Designing a minibinder against a bacterial DUF3467 domain-containing protein

A β-strand at a protein surface poses two chemical problems for a binding partner. Its free backbone amides and carbonyls need precisely aligned hydrogen bonds to replace those made with water, while its nonpolar side chains need a cover of matching shape. The site considered here, on a bacterial DUF3467 domain-containing protein, combined a largely hydrophobic strand with loops bearing methionine, proline and charged residues.

The target had the sequence: MSQDNKKEGLNIELNEDIAEGVYSNLAIINHSPSDFVVDFIQMMPGVKKAKVKSRVILTPQHAKRLMKALKDNISKFENQHGEIKDLDPSSGIPINFGGPTPLA

The starting design, an 87-residue minibinder, was: SYHVSVVFASLEDMMRFAEILQATVEENDDLSADQVRRITALAVETIRLLPDDSPESRAIRRRANEVLGLLDRKYPELFRIFYAEMQ

Modelled complex:
């Protein structure tokens, strides 16, 4: 399956070491008033530590625009290839009281 | 308040993440307040993201709750403040 990458027709350079990409099976997103930070992390089997493979820093406005663009692109993918199965993170499963003791 | 979001590709990755959090708390007796806050938030977020009440999801919930229990035992004053912030 090939992809049509229109970005190559722009004045944008993609160096070989970046073009290889990074494998990530975990992302962690944090923010402050001025910045969103997205860490793309690799967890390896049998290793107790995870490694941040790429850190991307965005303004809040840029992060919001990225979120909307990704959502739109996913919708186009699903129209062509069918629904992506999801973990349903919004299910709101409550914390089980069989866990830690209540707050003092 | 402190906010963190976590994105997992699979339930297997969620379990592996919970195991990393547990090892971090078990292997360190001198976590900073920021580290305790971050680990608390990550464990809570992992539980929130569970998609169902399947056996697999329940196992992940148990592991993440074990992390919260360890934090409560090793850093009780910090954990109780930070956990309350997230409720």
């Amino acid at each position: 399956m090939s992809q049509d990458n229109k970005k190559e027709g722009l004045n944008i350079e993609l160096n070989e070491d970046i073009a290889e990409g990074v494998y990530s099976n975990l992302a962690i997103i944090n923010h402050s008033p001025s910045d969103f930070v997205v860490d793309f992390i690799q967890m390896m089997p049998g290793v107790k530590k995870a490694k941040v493979k790429s850190r991307v820093i965005l303004t809040p406005q840029h992060a919001k625009r990225l979120m909307k663009a990704l959502k739109d692109n996913i919708s186009k993918f699903e129209n062509q290839h069918g629904e992506i199965k999801d973990l349903d993170p919004s299910s709101g499963i409550p914390i089980n009281f069989g866990g830690p003791t209540p707050l003092a | 308040s402190y906010h963190v979001s976590v994105v997992f590709a699979s339930l297997e990755d969620m379990m592996r993440f919970a195991e990393i959090l547990q090892a971090t708390v078990e292997e360190n007796d001198d976590l900073s307040a920021d580290q305790v806050r971050r680990i608390t938030a990550l464990a809570v977020e992992t539980i929130r993201l569970l998609p169902d009440d399947s056996p697999e999801s329940r196992a992940i919930r148990r592991r993440a709750n074990e992390v919260l229990g360890l934090l409560d035992r090793k850093y009780p004053e910090l954990f109780r403040i930070f956990y309350a912030e997230m409720q």

All structures and binding outcomes described here were computational estimates, and none was tested by experiment. Each variant was made from the baseline, the best design up to that point, and compared with it. Swaps always refer to the binder, as do residues not labelled as the target's.

1. The first variant was L11V/P51I/N65Q. Leu11 had rested on target Leu87, the loop residue Pro51 on target Leu87 and Asp88, and Asn65 on target Pro100. It performed about as well as the start in silico and was not kept. Val11 and Gln65 had no lasting partners and Ile51 only grazed target Pro89, while Ala9 gained a backbone hydrogen bond with target Asn25 and Val7 lost its packing on target Ala27. Either the lost contacts mattered little, or the new bond offset them.

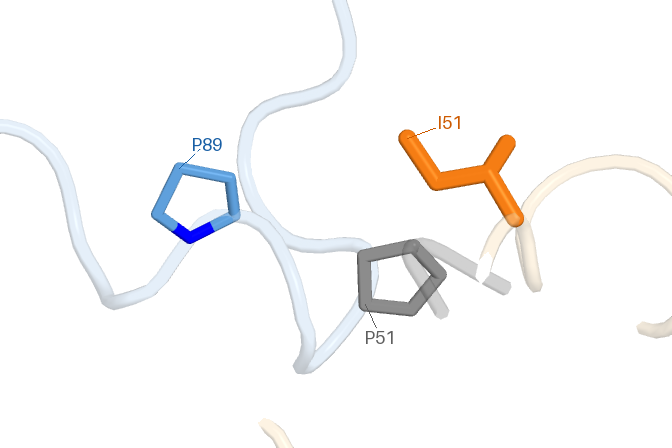
P51I near target Pro89, with the old binder laid onto the new pose, the old side chain gray, the new one orange and the target residue blue. Only one of the repeated predictions is pictured each time, with dashes for its possible hydrogen bonds; the text follows the consensus of the predictions, so the two can differ.

2. F17L altered the first helix, where Phe17 had lain against target Leu26, Ile28 and Met43. This swap was expected to reduce affinity and was discarded. Leu17 still met target Leu26 and Met43 but no longer reached Ile28, suggesting that a smaller, branched side chain covered this hydrophobic patch less well than a broad ring.

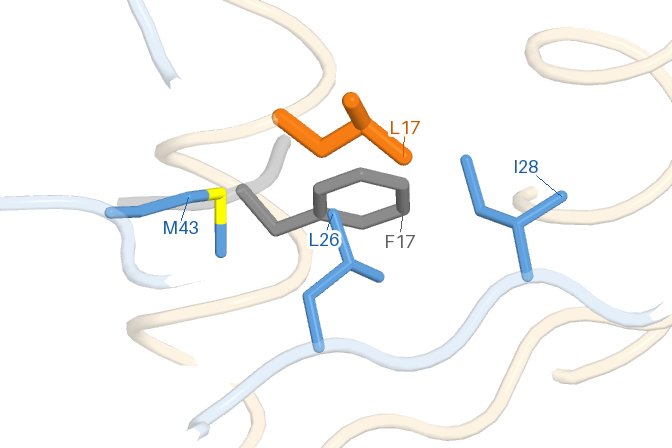
F17L beside target Leu26, Ile28 and Met43.

3. Y2F/V6L/F17L/A23S combined that swap with three others. Tyr2 had had no regular partner, Val6 had brushed target Leu26, Ala27 and Ile28, and Ala23 had touched target Lys48. The variant underperformed severely in silico, and no reliable bound arrangement emerged. F17L probably contributed, but its milder effect alone implicated the other swaps too.

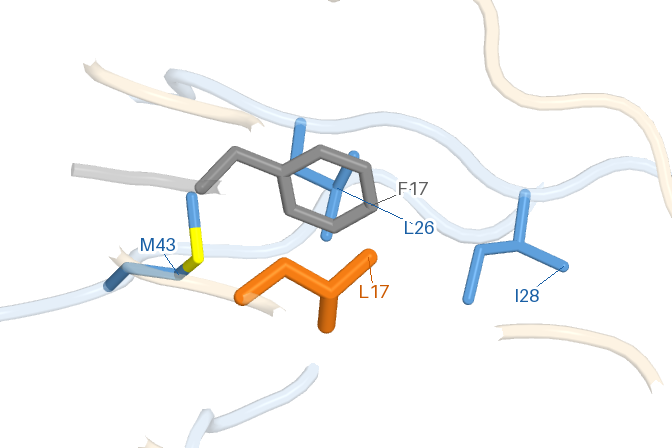
The F17L swap of this variant, with target Leu26, Ile28 and Met43.

4. A9N changed the loop just after the binder's strand, where Ala9 had scarcely reached target Asn25. It outperformed the start in silico and became the baseline. Asn9 packed against target Asn25, although Pro51 lost contact with target Leu87. The longer amide side chain plausibly suited this polar end of the target strand better than a methyl group.

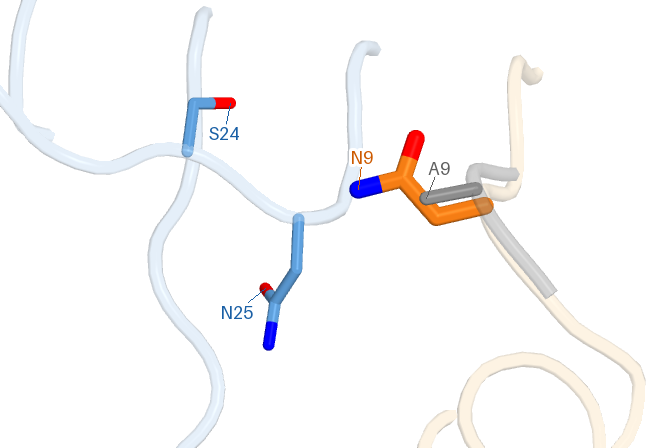
A9N beside target Ser24 and Asn25.

5. N9T/I20M replaced that asparagine along with Ile20, which had leaned from the first helix on target Met43 and Lys48. The pair was expected to reduce affinity, so the baseline stood. Thr9 still met target Asn25, but the binder shifted, Met20 lay against target Ala50, and Pro51 regained target Leu87. Losing the isoleucine's contacts was a likely cost, though neither swap was tested alone.

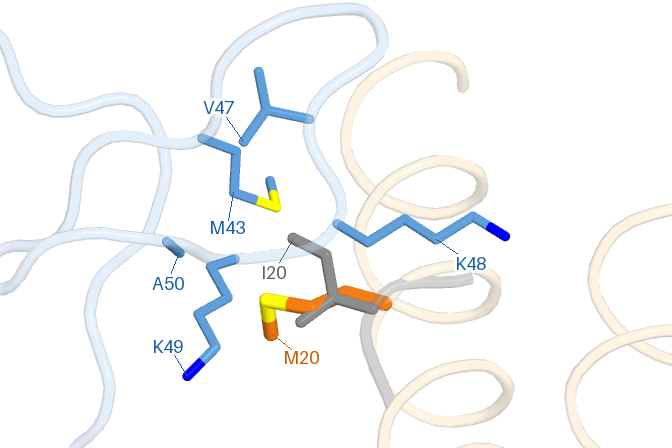
I20M among target Met43, Val47, Lys48, Lys49 and Ala50.

6. Next came V7I/N9V/A23K/L50S. Val7 had paired its backbone with target Ala27 and packed against it, Asn9 had met target Asn25, Ala23 had met target Lys48, and Leu50 had had no stable contact. The variant underperformed by a wide margin in silico and could not be placed confidently. A lysine facing target Lys48 may have been repelled, but any of the swaps could have contributed.

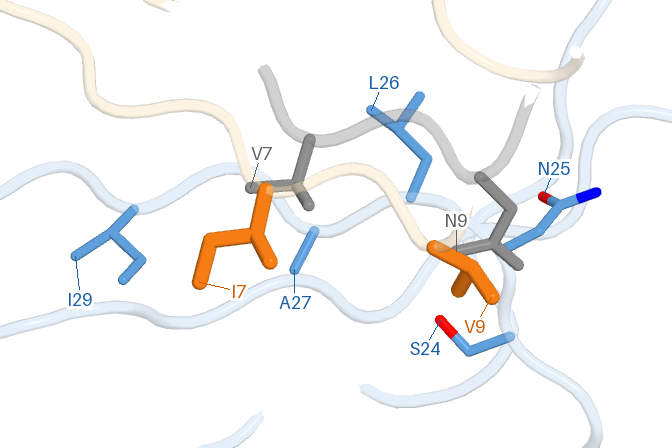
V7I and N9V along target Ser24, Asn25, Leu26, Ala27 and Ile29.

7. V4F enlarged Val4, which preceded the binder's strand and had lightly touched target Ile28, Ile29 and Asn30. Predicted affinity was essentially unchanged, and the swap was not adopted. The ring settled on target Asn30 as the binder moved, and perhaps gained little from so polar a neighbour.

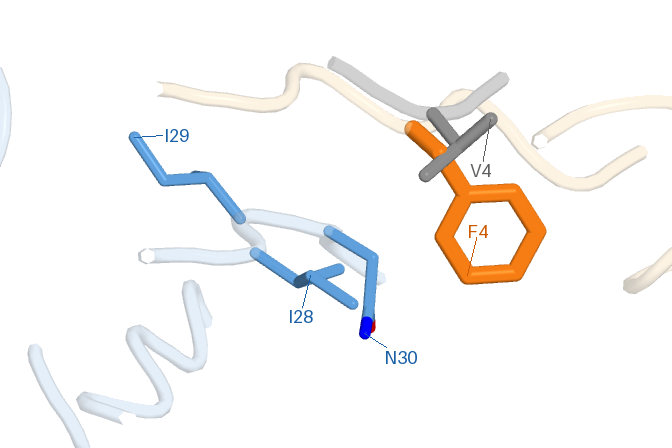
V4F with target Ile28, Ile29 and Asn30, the old binder laid onto the new pose.

8. V4I/V7S changed the same loosely engaged valine together with Val7, the strand partner of target Ala27. The combination was expected to enhance affinity and was carried forward. In a shifted pose, Ile4 packed against target Ile28, while Ser7 kept the backbone bond without the valine's packing. New backbone hydrogen bonds joined His3 to target His31 and Asn9 to target Asn25, and Pro51 recovered target Leu87. Longer strand pairing probably explained the gain, which could not be assigned to either swap.

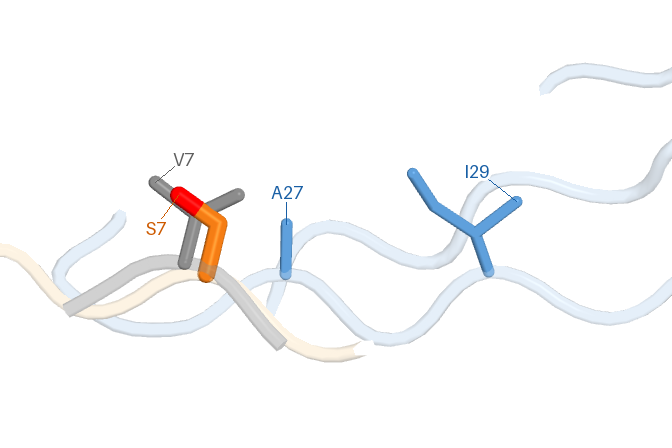
V7S opposite target Ala27 and Ile29.

9. In N9A/R38E, the outgoing Asn9 had bonded to and packed against target Asn25, while Arg38 of the second helix had by now only skimmed target Ile28 and Asn30. The variant roughly matched the baseline in silico without replacing it. Ala9 kept both interactions, and Glu38 had no steady partner. With the backbone paired, the asparagine side chain may have mattered less, unless the two swaps cancelled out.

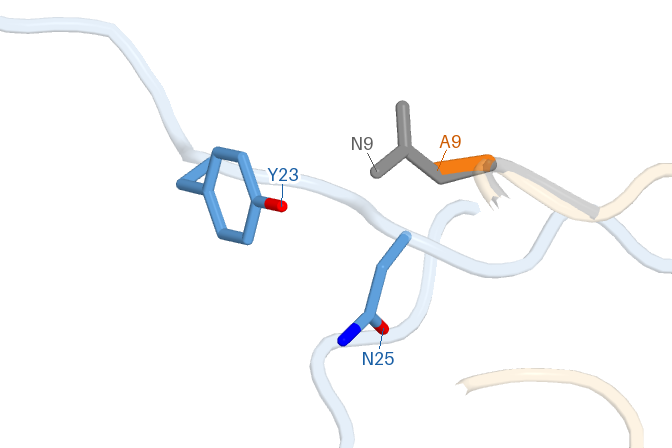
N9A near target Tyr23 and Asn25.

10. S5Y put an aromatic ring on the strand, where Ser5 had shared a backbone hydrogen bond with target Ile29. It was expected to reduce affinity sharply and was dropped. Tyr5 kept that bond, so the contacts did not explain the loss. The small, polar serine may have suited its surroundings in a way that tyrosine did not.

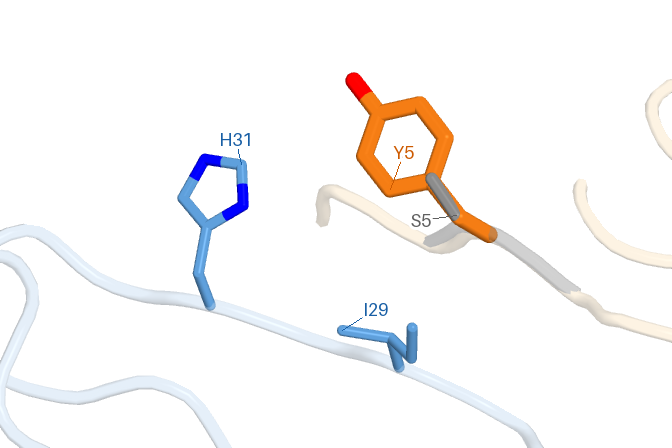
S5Y beside target Ile29 and His31.

11. V6L/T40V/L42F involved the strand and the second helix. Val6 and Leu42 had both rested on target Ile28, whereas Thr40 had made no persistent contact. This variant outperformed the baseline in silico and succeeded it. Leu6 and Phe42 stayed on target Ile28, while Phe17 lost touch with that residue and His3 lost its backbone bond to target His31. The larger side chains may have buried the isoleucine more fully, although no swap was isolated.

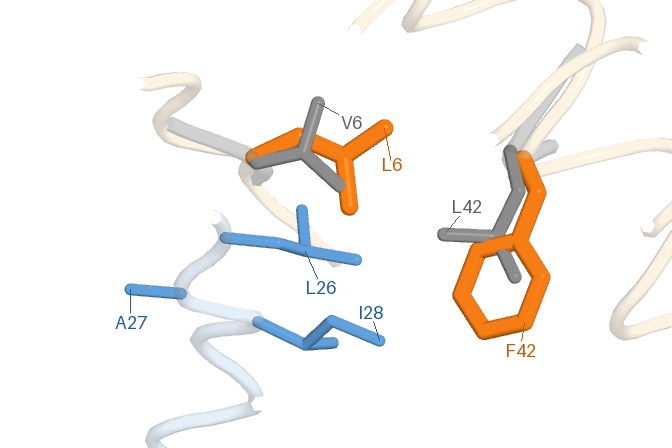
V6L and L42F around target Leu26, Ala27 and Ile28.

12. S7Q/R16L/F17I/P51W ranged across the interface. Ser7 had paired with target Ala27, Arg16 had lain on target Met43 and Pro45, Phe17 on target Leu26 and Met43, and Pro51 on target Leu87. In silico the variant underperformed heavily, with no dependable model of the complex. Removing the Phe17 ring was a plausible cause, given F17L, but not the only one.

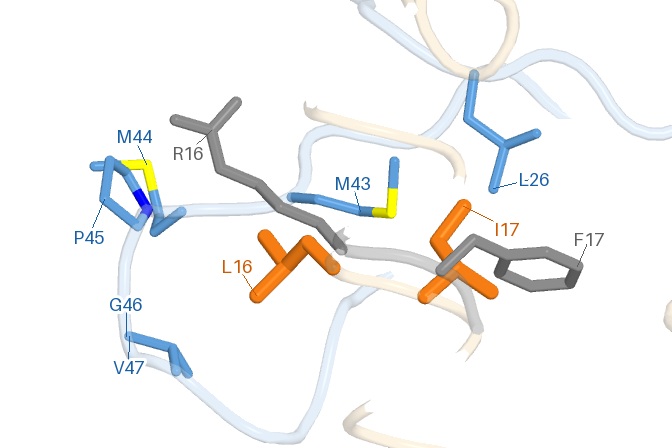
R16L and F17I near target Leu26, Met43, Met44 and Pro45, the variant laid onto the earlier design's pose.

13. H3I/S5A/F8L/E27L centred on the strand. His3 had touched target His31, Ser5 had paired with target Ile29, Phe8 had covered target Leu26, and Glu27 of the first helix had grazed target Lys48. These swaps were expected to reduce affinity greatly, and the binder's position was left uncertain. Poorer cover of target Leu26 or loss of the serine hydroxyl might have contributed.

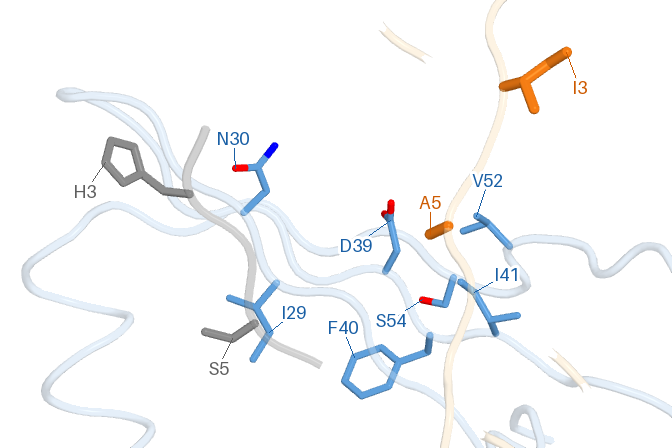
H3I and S5A near target Ile29, Asn30, Asp39 and Ile41, the variant laid onto the earlier design's pose.

14. S5M/S10M/A23Q exchanged the partner of target Ile29, a loop serine that had brushed target Leu87 and Asp88, and the alanine against target Lys48. The result markedly underperformed the baseline in silico. No trustworthy pose was found, so the cause stayed open, though the outcome was consistent with a preference for serine at position 5.

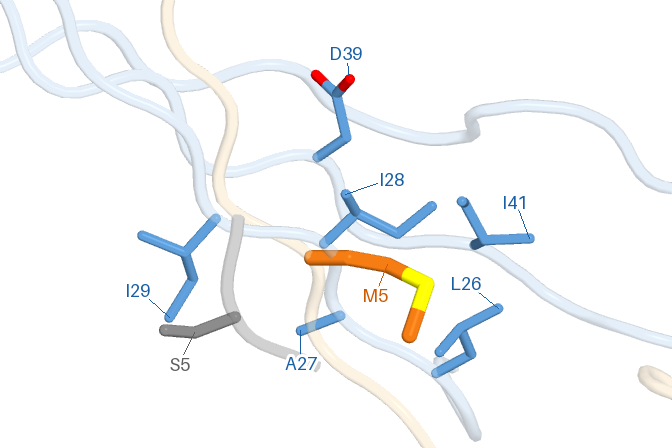
S5M near target Ala27, Ile29, Asp39 and Ile41, the variant laid onto the earlier design's pose.

15. S5L/R16L placed leucines where Ser5 had bonded to target Ile29 and Arg16 had lain along target Met43 and Pro45. A large reduction in affinity was expected, and the baseline was retained. Leu5 kept the backbone bond and Leu16 added target Met44 to the arginine's contacts, but the binder shifted and Leu11 lost target Pro89. Extra nonpolar contact was evidently not enough, and the result for S5Y cast suspicion on position 5.

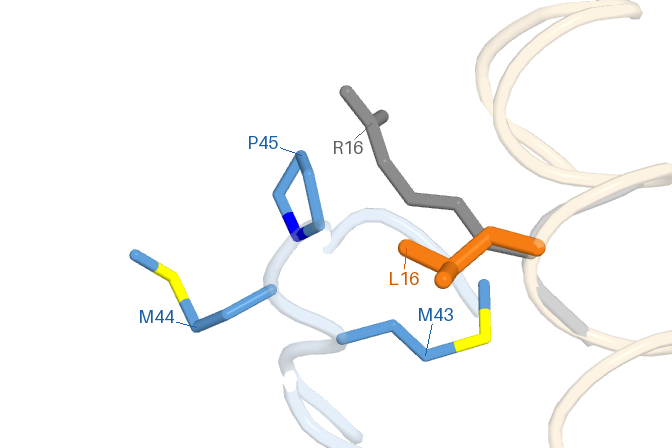
R16L with target Met43, Met44 and Pro45, the old binder laid onto the new pose.

16. I4V/D52M/E56Q/R73E restored valine in place of Ile4, which by then lay against target Asn30. Asp52, in a loop, and Glu56 and Arg73, in the third helix, had had no regular target partners. The variant outperformed the baseline in silico, and all four swaps were kept. Val4 only brushed target Ile28 and Ile29, Met52 grazed target Pro89 and Ser91, and the helical pair remained unengaged. Such faint contacts did not account for the gain.

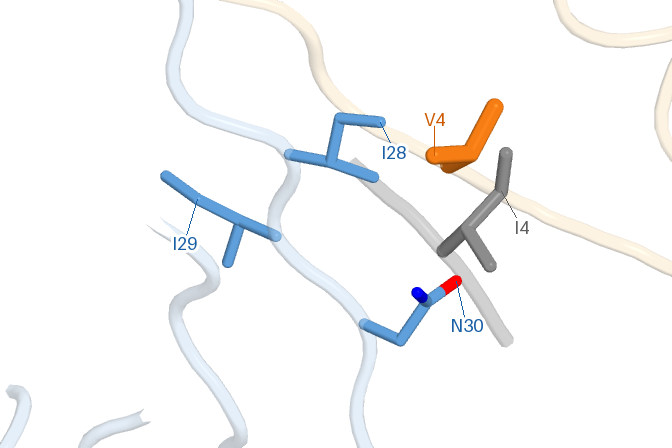
I4V beside target Ile28, Ile29 and Asn30.

17. F8S/F17M/R48Y/P51K replaced both phenylalanines on target Leu26, of which Phe17 had also covered target Met43. Pro51 had met target Leu87 and Asp88, while Arg48 had had no steady contact. The variant was expected to reduce affinity substantially and gave no credible bound model. Stripping both rings from the hydrophobic patch seemed the likeliest reason, though the swaps were not separated.

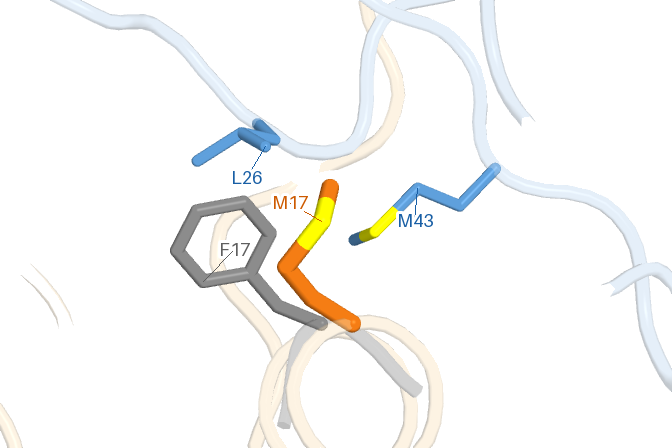
F17M with target Leu26 and Met43, the variant laid onto the earlier design's pose.

18. Y2R/N9H changed the unengaged Tyr2 along with Asn9, which now hydrogen-bonded to target Tyr23 besides engaging target Asn25. It underperformed in silico and was set aside. His9 preserved the backbone bond and packing with target Asn25 but lacked the bond to Tyr23, and Arg2 found no partner. The missing bond may have been the cost, although an effect of Y2R could not be excluded.

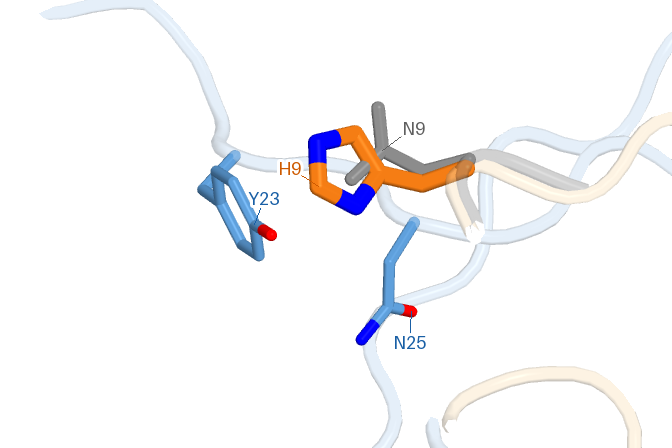
N9H near target Tyr23 and Asn25.

19. D13Q/F17I altered adjacent turns of the first helix. Asp13 had hydrogen-bonded to target Asn25 and packed against it and Met43, while Phe17 had covered target Leu26 and Met43. The pair underperformed the baseline greatly in silico, and its placement was unresolved. It probably disturbed a polar link and the neighbouring aromatic packing together, in unknown proportions.

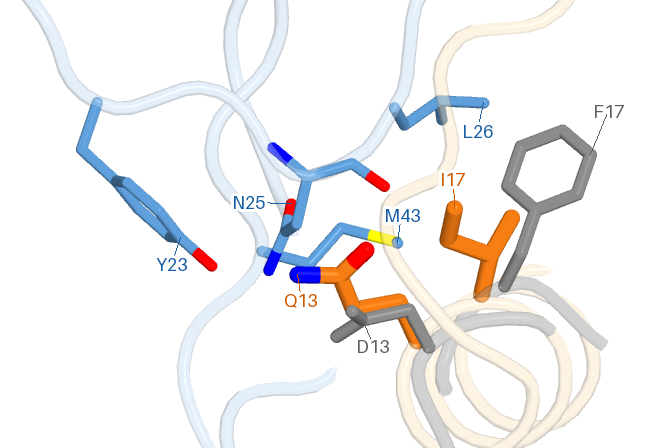
D13Q and F17I with target Tyr23, Asn25, Leu26 and Met43, the variant laid onto the earlier design's pose.

The best design overall was variant 16, which far outperformed the start in silico and had a confidently predicted interface. It differed from the start by V6L/V7S/A9N/T40V/L42F/D52M/E56Q/R73E.

Its sequence was: SYHVSLSFNSLEDMMRFAEILQATVEENDDLSADQVRRIVAFAVETIRLLPMDSPQSRAIRRRANEVLGLLDEKYPELFRIFYAEMQ

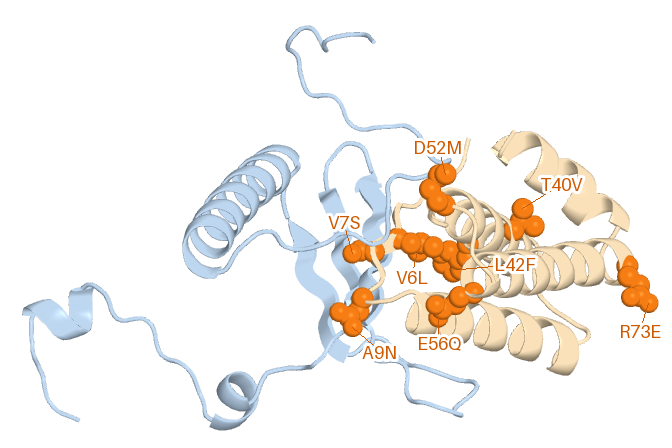
The final complex, with the target pale blue, the binder pale orange and the side chains that differ from the start shown as orange spheres.

Taken together, the predictions favored a binder that paired with the target strand and covered its nonpolar side chains. The backbones of Ser5, Ser7 and Asn9 bonded to target Ile29, Ala27 and Asn25, respectively. Large hydrophobic residues supplied the cover, with Leu6 and Phe42 on target Ile28, Phe8 on target Leu26, and Phe17 on target Leu26 and Met43. At the polar end, the models favored short hydrogen-bonding side chains, Asn9 for target Tyr23 and Asp13 for target Asn25. Around this centre, Arg16 and Ile20 lay on target Met43, Ile20 and Ala23 met target Lys48, Glu19 formed a salt bridge with that lysine, and Pro51 rested on target Leu87 and Asp88.

The predictions most clearly disfavored replacing the small, polar Ser5 or the aromatic Phe17. Every variant that changed either underperformed, although only S5Y and F17L were examined alone. Changes to Phe8, Asp13, Arg16, Ile20 and Ala23 also accompanied predicted losses, but always alongside other swaps, whereas position 4 tolerated valine, isoleucine and phenylalanine.